# Tuning a nanobody against the SSCRP protein

Target, the SSCRP protein: MVSFTSIAIFLGASSLASAASCGGGGSFTVNNVVENFGSVTLQPRSAQITHQGNAQICIVNRAPNTVVTISGTQVNGAISSVLNQCCTNAGSCGGGQEKITGPNGNVIDLSVQASGENCTA

Starting nanobody (numbered sequentially, not by an antibody scheme): QVQLQESGGGLVQAGGSLRLSCAASGFTFSTYGMGWYRQAPGKEREFVAWILRSGIAIYADSVKGRFTISRDNAKNTVYLQMNSLKPEDTAVYYCAREGDEPGGPPFYWGQGTQVTVSS

Computed backbone of the complex, before any changes:
């Protein structure tokens, strides 16, 4: 009697959706990234740009009918996540995007990018 | 369990120096960004410095040139060297680790260490 049973258990290597998508943000200097946000309130289908030097933070509320307020720590945490995952060179980073879950499950997109990159709802 | 323990705070005269340490445990230290926030009485907690897993450091404008953040992955420790201290630097300093994902906390915090700068 011959039985060939191989059980390969692949536990997904990713921790829960370490979720920054890197690249597409042009080129900017990491030290120009603003990381001192207070709370941010965004109108429906709107975007907010905050820039310093050659870097900008783009925050987008794509909800069609909901004003969304997110805390400064949520914003700064998302920025830190993008920088940690996507920046390996202080003088030239390609940036990335992270998602913030707001009240009622609304998703806010945050991009760390070069100044002048597209930032629209 | 993420655990962050600050030390090295205290009373110092203006122009002096302090070095804060943050001992970390309960996670793979080398893969996370970490840093320092501070909170003065009656004010919101504010960004001070951050260090990426790559070693890239980022500073608030108010501390650039005076503070230096560093990390030692072998000791699971983040440091904040604070030079040329001013009374405005008086605050509780919190070590922070970046949060894991949406739906969790945006940061994990230590318990804080008091820094008091007298004039």
């Amino acid at each position: 009697m011959v039985s060939f049973t191989s059980i390969a258990i692949f536990l997904g290597a990713s921790s829960l959706a370490s979720a920054a998508s890197c690249g597409g943000g042009g080129s900017f200097t990491v030290n120009n990234v603003v990381e001192n946000f207070g709370s941010v309130t965004l109108q429906p289908r709107s975007a907010q740009i905050t820039h310093q030097g050659n870097a900008q933070i783009c925050i987008v509320n794509r909800a069609p009918n909901t004003v969304v307020t997110i805390s400064g720590t949520q914003v700064n945490g998302a920025i830190s996540s993008v920088l940690n995952q996507c920046c390996t060179n202080a003088g030239s980073c390609g940036g990335g995007q992270e998602k913030i879950t707001g009240p009622n499950g609304n998703v806010i997109d945050l991009s760390v990018q070069a100044s002048g990159e597209n930032c629209t709802a | 369990q993420v655990q962050l323990q600050e030390s090295g705070g205290g009373l110092v005269q203006a122009g002096g120096s302090l070095r804060l340490s943050c001992a970390a445990s309960g996670f793979t230290f080398s893969t996370y960004g970490m840093g320092w926030y501070r909170q003065a009485p009656g004010k919101e907690r504010e960004f001070v410095a951050w260090i990426l897993r790559s070693g890239i450091a980022i500073y608030a404008d108010s501390v650039k040139g005076r503070f230096t953040i560093s990390r030692d992955n072998a000791k699971n420790t983040v440091y904040l060297q604070m030079n040329s201290l001013k009374p405005e630097d008086t605050a509780v300093y919190y070590c922070a680790r970046e949060g894991d994902e949406p739906g969790g906390p945006p940061f994990y915090w230590g318990q804080g260490t008091q820094v008091t700068v007298s004039s």

All structures and binding effects here were computed, and it would take experiments to confirm them.

## The CDR3 and CDR2 contact patches

The first variant, Pro106Tyr in CDR3, was predicted to bind far worse than the starting design. The proline had rested against target Thr73 and Gln74, both in a helix, and with tyrosine no reliable complex emerged. A large aromatic ring may not have fitted there, or the loop may have needed proline's rigid backbone. The starting sequence remained the working design.

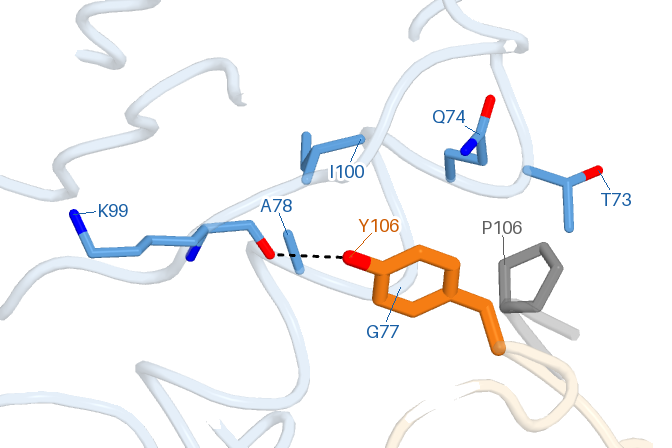
Pro106Tyr near target Thr73, Gln74 and Gly77, with the old side chain in gray, the new one in orange and target residues in blue. Only one of the repeated predictions is pictured each time, with dashes for its possible hydrogen bonds; the text goes by what most predictions agree on, which may be fewer bonds.

Leu52Ile and Ala in place of Ile56 (Ile56Ala), made together in CDR2, scored above the working design. Binder Leu52 had touched target Leu83 and Asn84, and isoleucine kept these contacts while adding Val30 and Cys87. Binder Ala56 stayed against target Val30 but gave up Thr88, Asn89 and Ala90, and binder Ile58 picked up target Val33. Moving the branch point at 52 while trimming 56 may have seated the loop more snugly on this largely hydrophobic patch, though neither substitution could be credited alone. Both were carried forward.

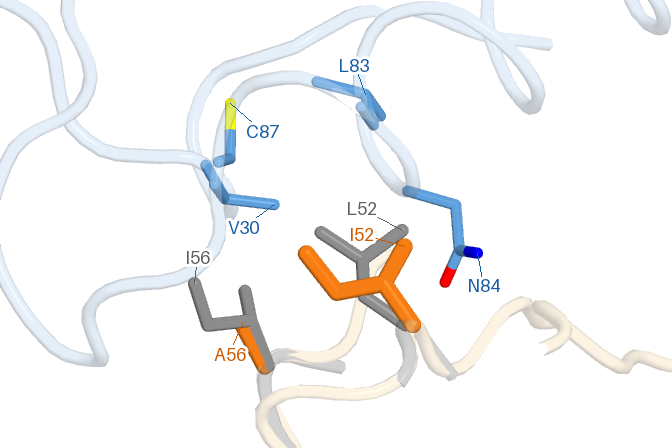
Leu52Ile and Ile56Ala beside target Val30, Leu83, Asn84 and Cys87, with the old binder overlaid on the new pose.

For the CDR3 pair Glu98Val and Phe107Pro, the predicted effect was strongly negative. Binder Glu98 had hydrogen-bonded to target Asn84, while Phe107 had lain across target Thr73, Asn76 and Gly77. The variant could not be placed with any certainty. Valine cannot make a side-chain hydrogen bond, and proline replaces a broad ring with a backbone constraint, so either could have been responsible.

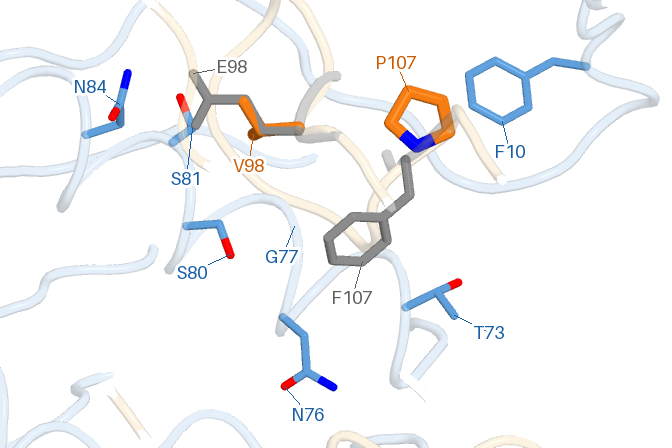
Glu98Val and Phe107Pro laid onto the earlier pose, near target Thr73, Asn76, Gly77 and Asn84.

Combining Glu98Asp with Pro106Arg was expected to hurt badly. The contacts of binder Glu98 with target Asn84, and of Pro106 with target Thr73 and Gln74, gave way to an uncertain complex. Aspartate keeps the charge but may have been too short for the hydrogen bond. Arginine, like tyrosine before it, put a much larger residue in the place of a compact proline. The two effects could not be separated.

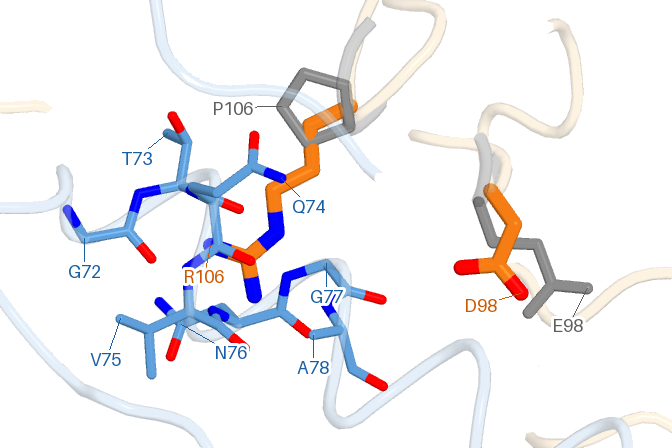
Glu98Asp and Pro106Arg laid onto the earlier pose, along target Gly72 to Ala78.

Ala56Ile, which restored the original CDR2 residue while keeping Ile52, scored far below the working design. Alanine had touched target Val30, but isoleucine found no stable partner, the binder shifted, and its Ile58 lost target Val33. Since Ile56 had made contacts alongside Leu52 in the starting design, the preference for alanine probably depended on having isoleucine at 52. Ala56 stayed.

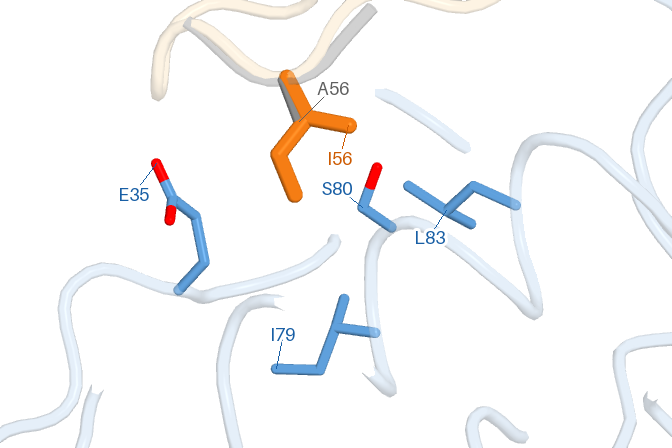
Ala56Ile with target Glu35, Ile79, Ser80 and Leu83, the old binder overlaid on the new pose.

## The middle of CDR3

With Glu101Leu, the nanobody was predicted to bind better. The glutamate had no consistent contact in the working design, whereas leucine settled against Gly77, Ala78 and Glu98 of the target. The binder's own Glu98 also gained a contact with target Ser81 and a hydrogen bond to Gln85, although binder Ile58 lost target Val33. Glycine and alanine leave a shallow, nonpolar spot on a helix, which plausibly suited leucine. Removing a negative charge near the target's Glu98 may have helped too. Leu101 joined Ile52 and Ala56 in the working design.

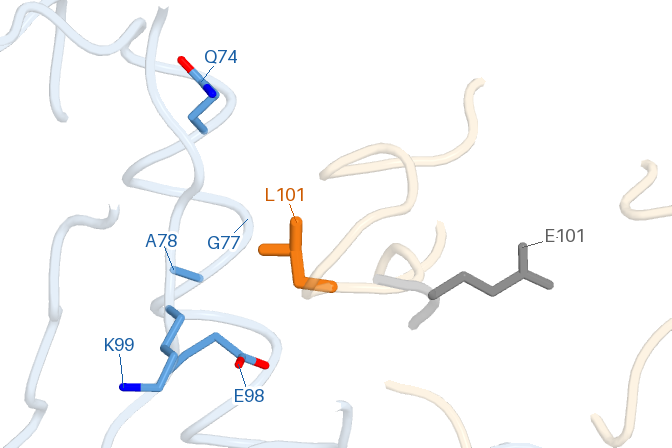
Glu101Leu near target Gly77, Ala78 and Glu98, with the old binder overlaid on the new pose.

## Along CDR2

Arg53Lys together with Ile58Val had a large negative effect on predicted binding. Binder Arg53 had been closely engaged with target Asn84, lying against it, hydrogen-bonding to it through its own backbone and also bonding to the asparagine's backbone. Lysine only grazed target Asn84 and Thr88. Binder Ile58 had covered target Val30, Asn31 and Glu35, while valine just brushed Val33 and Glu35. Both substitutions look conservative, yet both sites loosened, and the loss could not be assigned to either one.

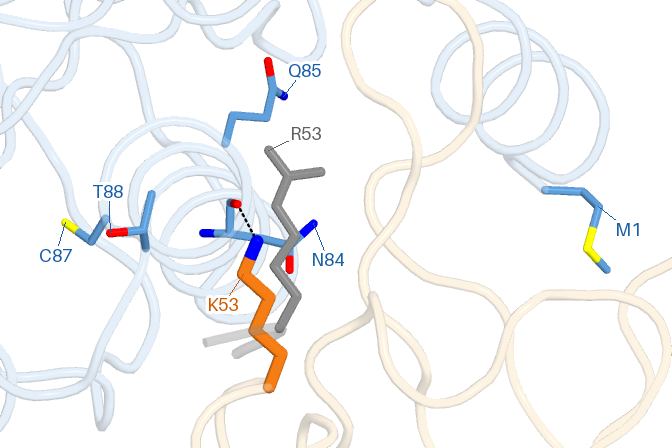
Arg53Lys beside target Asn84, Gln85, Cys87 and Thr88.

Ile58Thr on its own scored far below the working design. In place of the isoleucine's contacts with target Val30, Asn31 and Glu35, there was no dependable binding mode. Threonine keeps the branched shape but is shorter and carries a hydroxyl, which suggested that this position needed isoleucine's nonpolar reach.

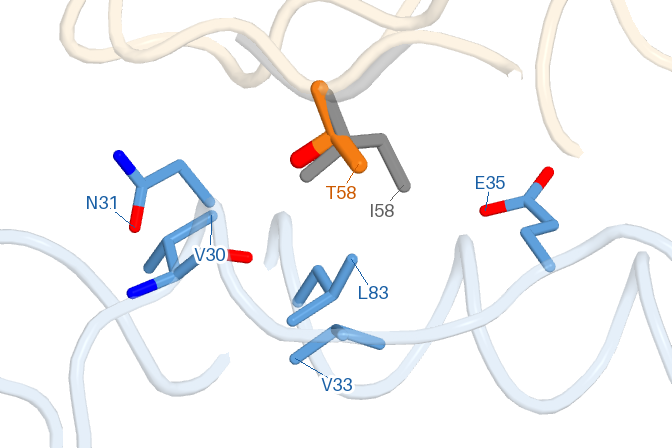
Ile58Thr laid onto the earlier pose, near target Val30, Asn31, Val33 and Glu35.

At the start of CDR2, Trp50Val was predicted to bind much worse. The tryptophan had pressed against target Ser80 on the helix, and without it the binder's position became uncertain. A short contact list can understate a residue's role: the broad indole probably filled space between the proteins, or supported neighboring binder side chains, in a way valine could not.

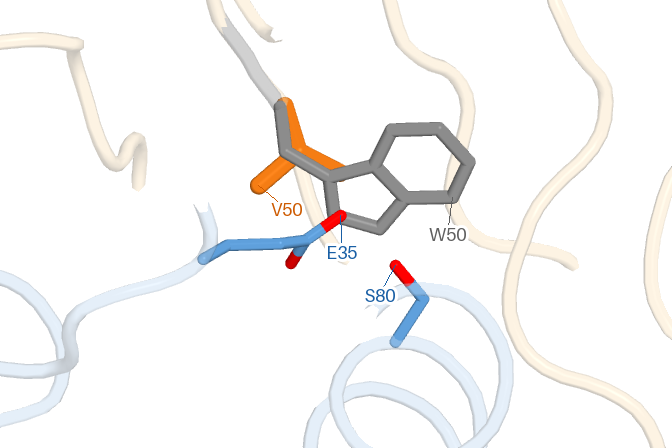
Trp50Val laid onto the earlier pose, with target Glu35 and Ser80.

## Around target Asn84

The CDR1 substitution Thr31Trp was expected to hurt severely. Binder Thr31 had touched target Met1 and used its backbone to hydrogen-bond to target Asn84. The variant gave no trustworthy arrangement. Tryptophan has the same backbone groups, so the likelier problem was its bulk, which may have crowded the target's N-terminus or displaced the loop.

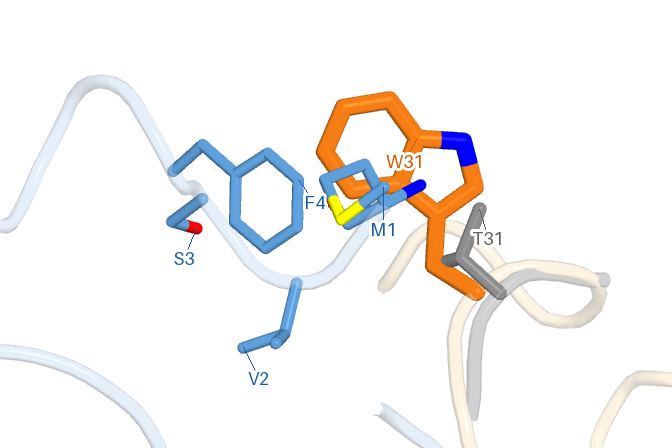
Thr31Trp laid onto the earlier pose, beside target Met1 to Phe4.

Glu98Asp and Phe107Pro, now paired with each other, scored far below the working design. By this stage binder Glu98 lay against target Ser81 and Asn84 and hydrogen-bonded to Asn84 and Gln85, while Phe107 still covered target Thr73, Asn76 and Gly77. No clear complex survived the change. Shortening the acid and removing the aromatic ring may each have loosened the hold on the helix, but neither substitution was tested alone.

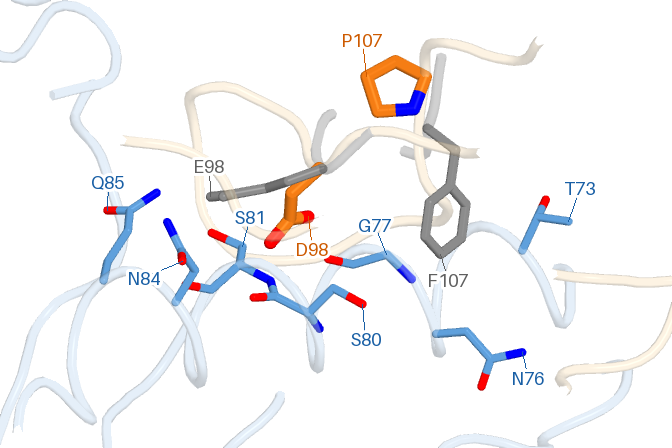
Glu98Asp and Phe107Pro laid onto the earlier pose, near target Thr73, Gly77, Ser81, Asn84 and Gln85.

The predicted effect of Arg53Gln in CDR2 was strongly negative. Arginine's packing and hydrogen bonds at target Asn84 were replaced by a poorly defined interface. Glutamine can donate hydrogen bonds but is shorter and uncharged, so polarity alone was apparently not enough.

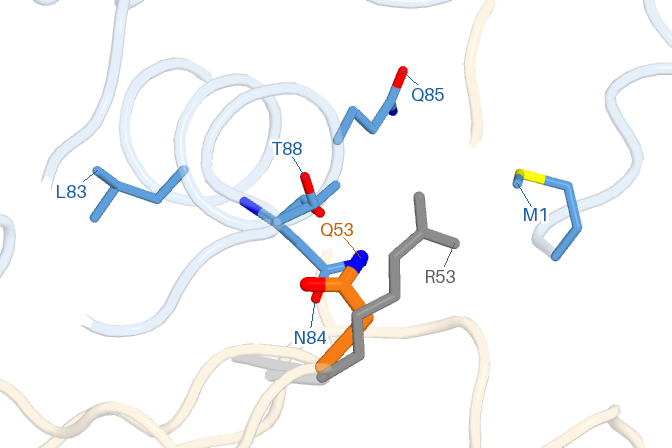
Arg53Gln laid onto the earlier pose, near target Leu83, Asn84, Gln85 and Thr88.

Gly33Ser in CDR1 was predicted to bind far worse. The glycine's backbone had hydrogen-bonded to target Asn84, and the serine variant had no convincing placement. Even a small side chain may have blocked that close approach, or the loop may have relied on a backbone shape that glycine adopts more easily.

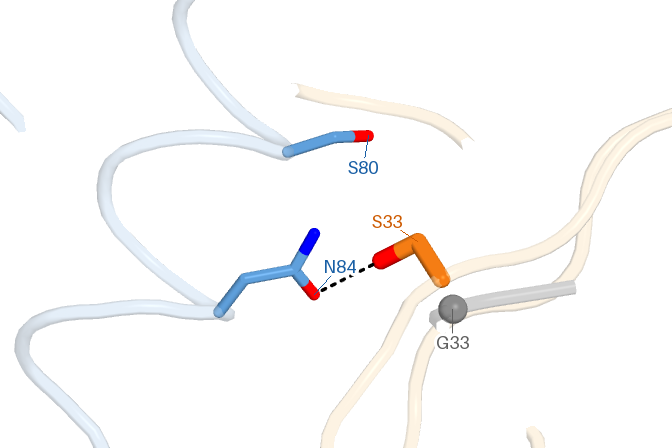
Gly33Ser beside target Ser80 and Asn84.

Back in CDR2, Arg53Leu scored far below the working design. Leucine offered nonpolar surface where arginine had met target Asn84, but it had no side-chain hydrogen-bonding group, and the complex was left unresolved. Taken with the glutamine and lysine variants, this pointed to a need for arginine's combination of length and a guanidinium group.

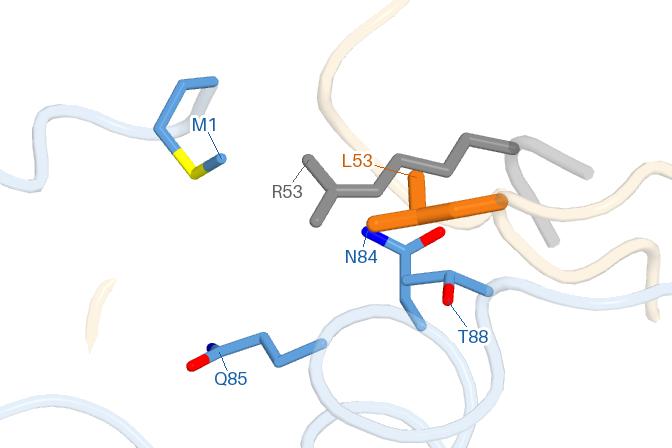
Arg53Leu laid onto the earlier pose, near target Met1, Asn84, Gln85 and Thr88.

Thr31Ser left predicted binding about unchanged. Serine lost the contact with target Met1 but preserved the backbone hydrogen bond to Asn84, and binder Pro102 gained a contact with target Ala19. Threonine's methyl group therefore seemed dispensable, provided the residue stayed small and its backbone stayed in place. The working design kept Thr31.

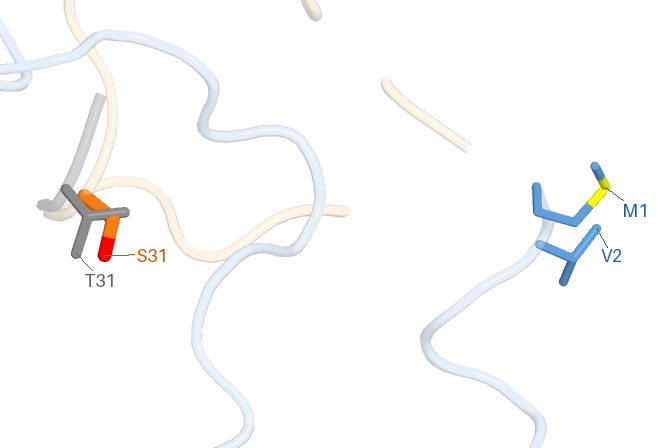
Thr31Ser beside target Met1 and Val2.

## Across the three binding loops

Thr31Val in CDR1 plus Phe107Asn in CDR3 was expected to hurt greatly. Binder Thr31 had contacted target Met1 and Asn84, and Phe107 had contacted target Thr73, Asn76 and Gly77, but the variant could not be positioned reliably. Asparagine is a small, polar substitute for a ring lying over a helix glycine. However, valine also removed the hydroxyl shared by threonine and serine, so position 31 may have contributed.

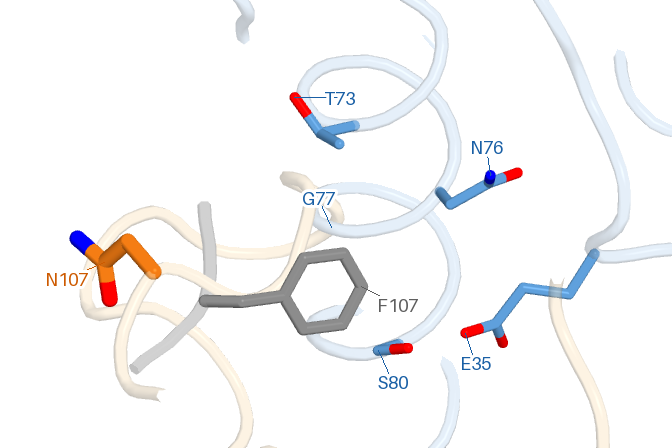
Phe107Asn laid onto the earlier pose, near target Thr73, Asn76, Gly77 and Ser80.

Asp100Glu in CDR3 scored about level with the working design. Neither acid made a lasting contact with the target, which probably explained why an extra methylene mattered so little. Asp100 was retained.

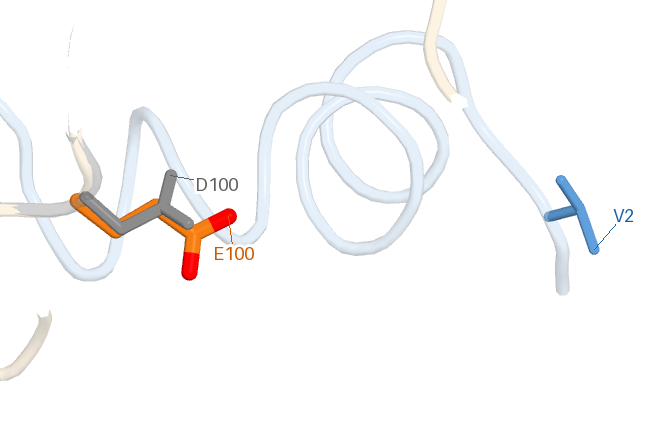
Asp100Glu with target Val2.

A variant carrying Gly33Asn and Phe107Ser was predicted to bind much worse. The binder took up a different pose, in which its Asn33 hydrogen-bonded to target Asn31, replacing the glycine's backbone bond to Asn84. Binder Ser107 held none of the ring's contacts with target Thr73, Asn76 and Gly77. The new hydrogen bond evidently did not make up for the lost arrangement, though either substitution could have caused the move.

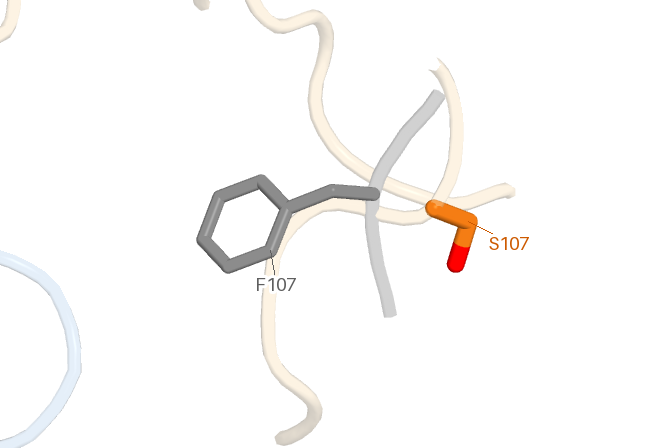
Phe107Ser with the old binder overlaid on the new pose and no target residue near enough to draw.

For Ile52Thr in CDR2, the predicted effect was large and negative. In the working design, the isoleucine sat against target Leu83, Asn84 and Cys87, whereas threonine yielded no well-defined complex. Leucine and isoleucine had both been accommodated here, so a smaller, more polar side chain probably matched this patch poorly.

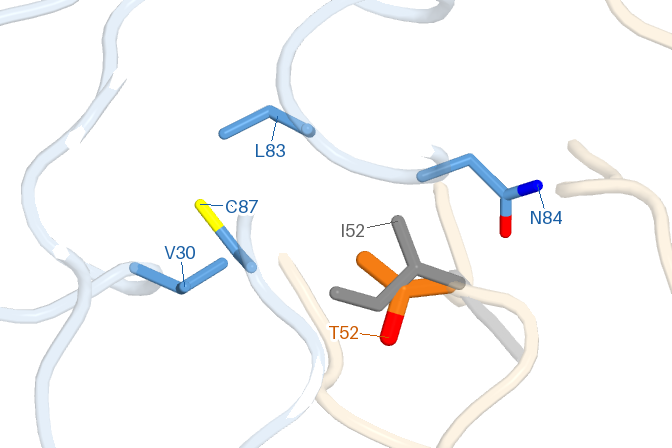
Ile52Thr laid onto the earlier pose, near target Val30, Leu83, Asn84 and Cys87.

## The whole interface

The best design carried Leu52Ile, Ile56Ala and Glu101Leu. It was predicted to bind far better than the starting nanobody, and its interface was modelled with confidence.

Final sequence: QVQLQESGGGLVQAGGSLRLSCAASGFTFSTYGMGWYRQAPGKEREFVAWIIRSGAAIYADSVKGRFTISRDNAKNTVYLQMNSLKPEDTAVYYCAREGDLPGGPPFYWGQGTQVTVSS

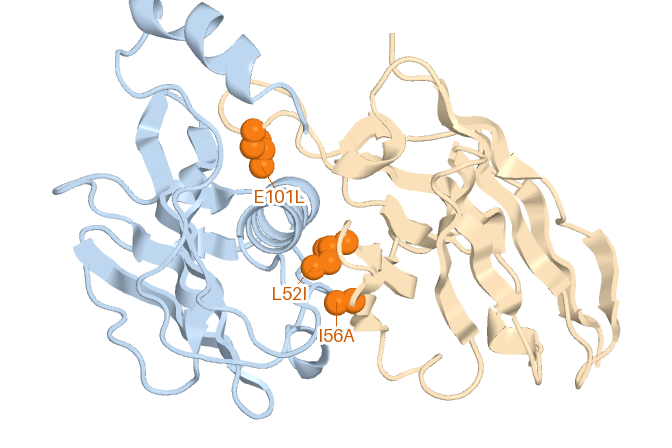
The final complex, with the target in pale blue, the binder in pale orange and the side chains changed by Leu52Ile, Ile56Ala and Glu101Leu as orange spheres.

The predictions favored a binder that followed the target's helical surface from Thr73 to Gln85 and surrounded Asn84 with hydrogen bonds. On the binder, that meant a small threonine or serine at 31, glycine at 33, arginine at 53 and probably glutamate at 98, which was only ever changed alongside another residue.

Around that polar center, they favored well-fitted nonpolar side chains: Trp50 over target Ser80, Ile52 at target Leu83 and Cys87, Ala56 and Ile58 at target Val30, and Leu101 over target Gly77 and Ala78. A compact Pro106 and, on the evidence of paired substitutions, an aromatic Phe107 suited the area around target Thr73. The changes to avoid were added bulk at binder positions 31, 33 and 106, isoleucine at 56 alongside Ile52, a smaller residue at 50, polar replacements at 52 or 58, and the loss of Arg53.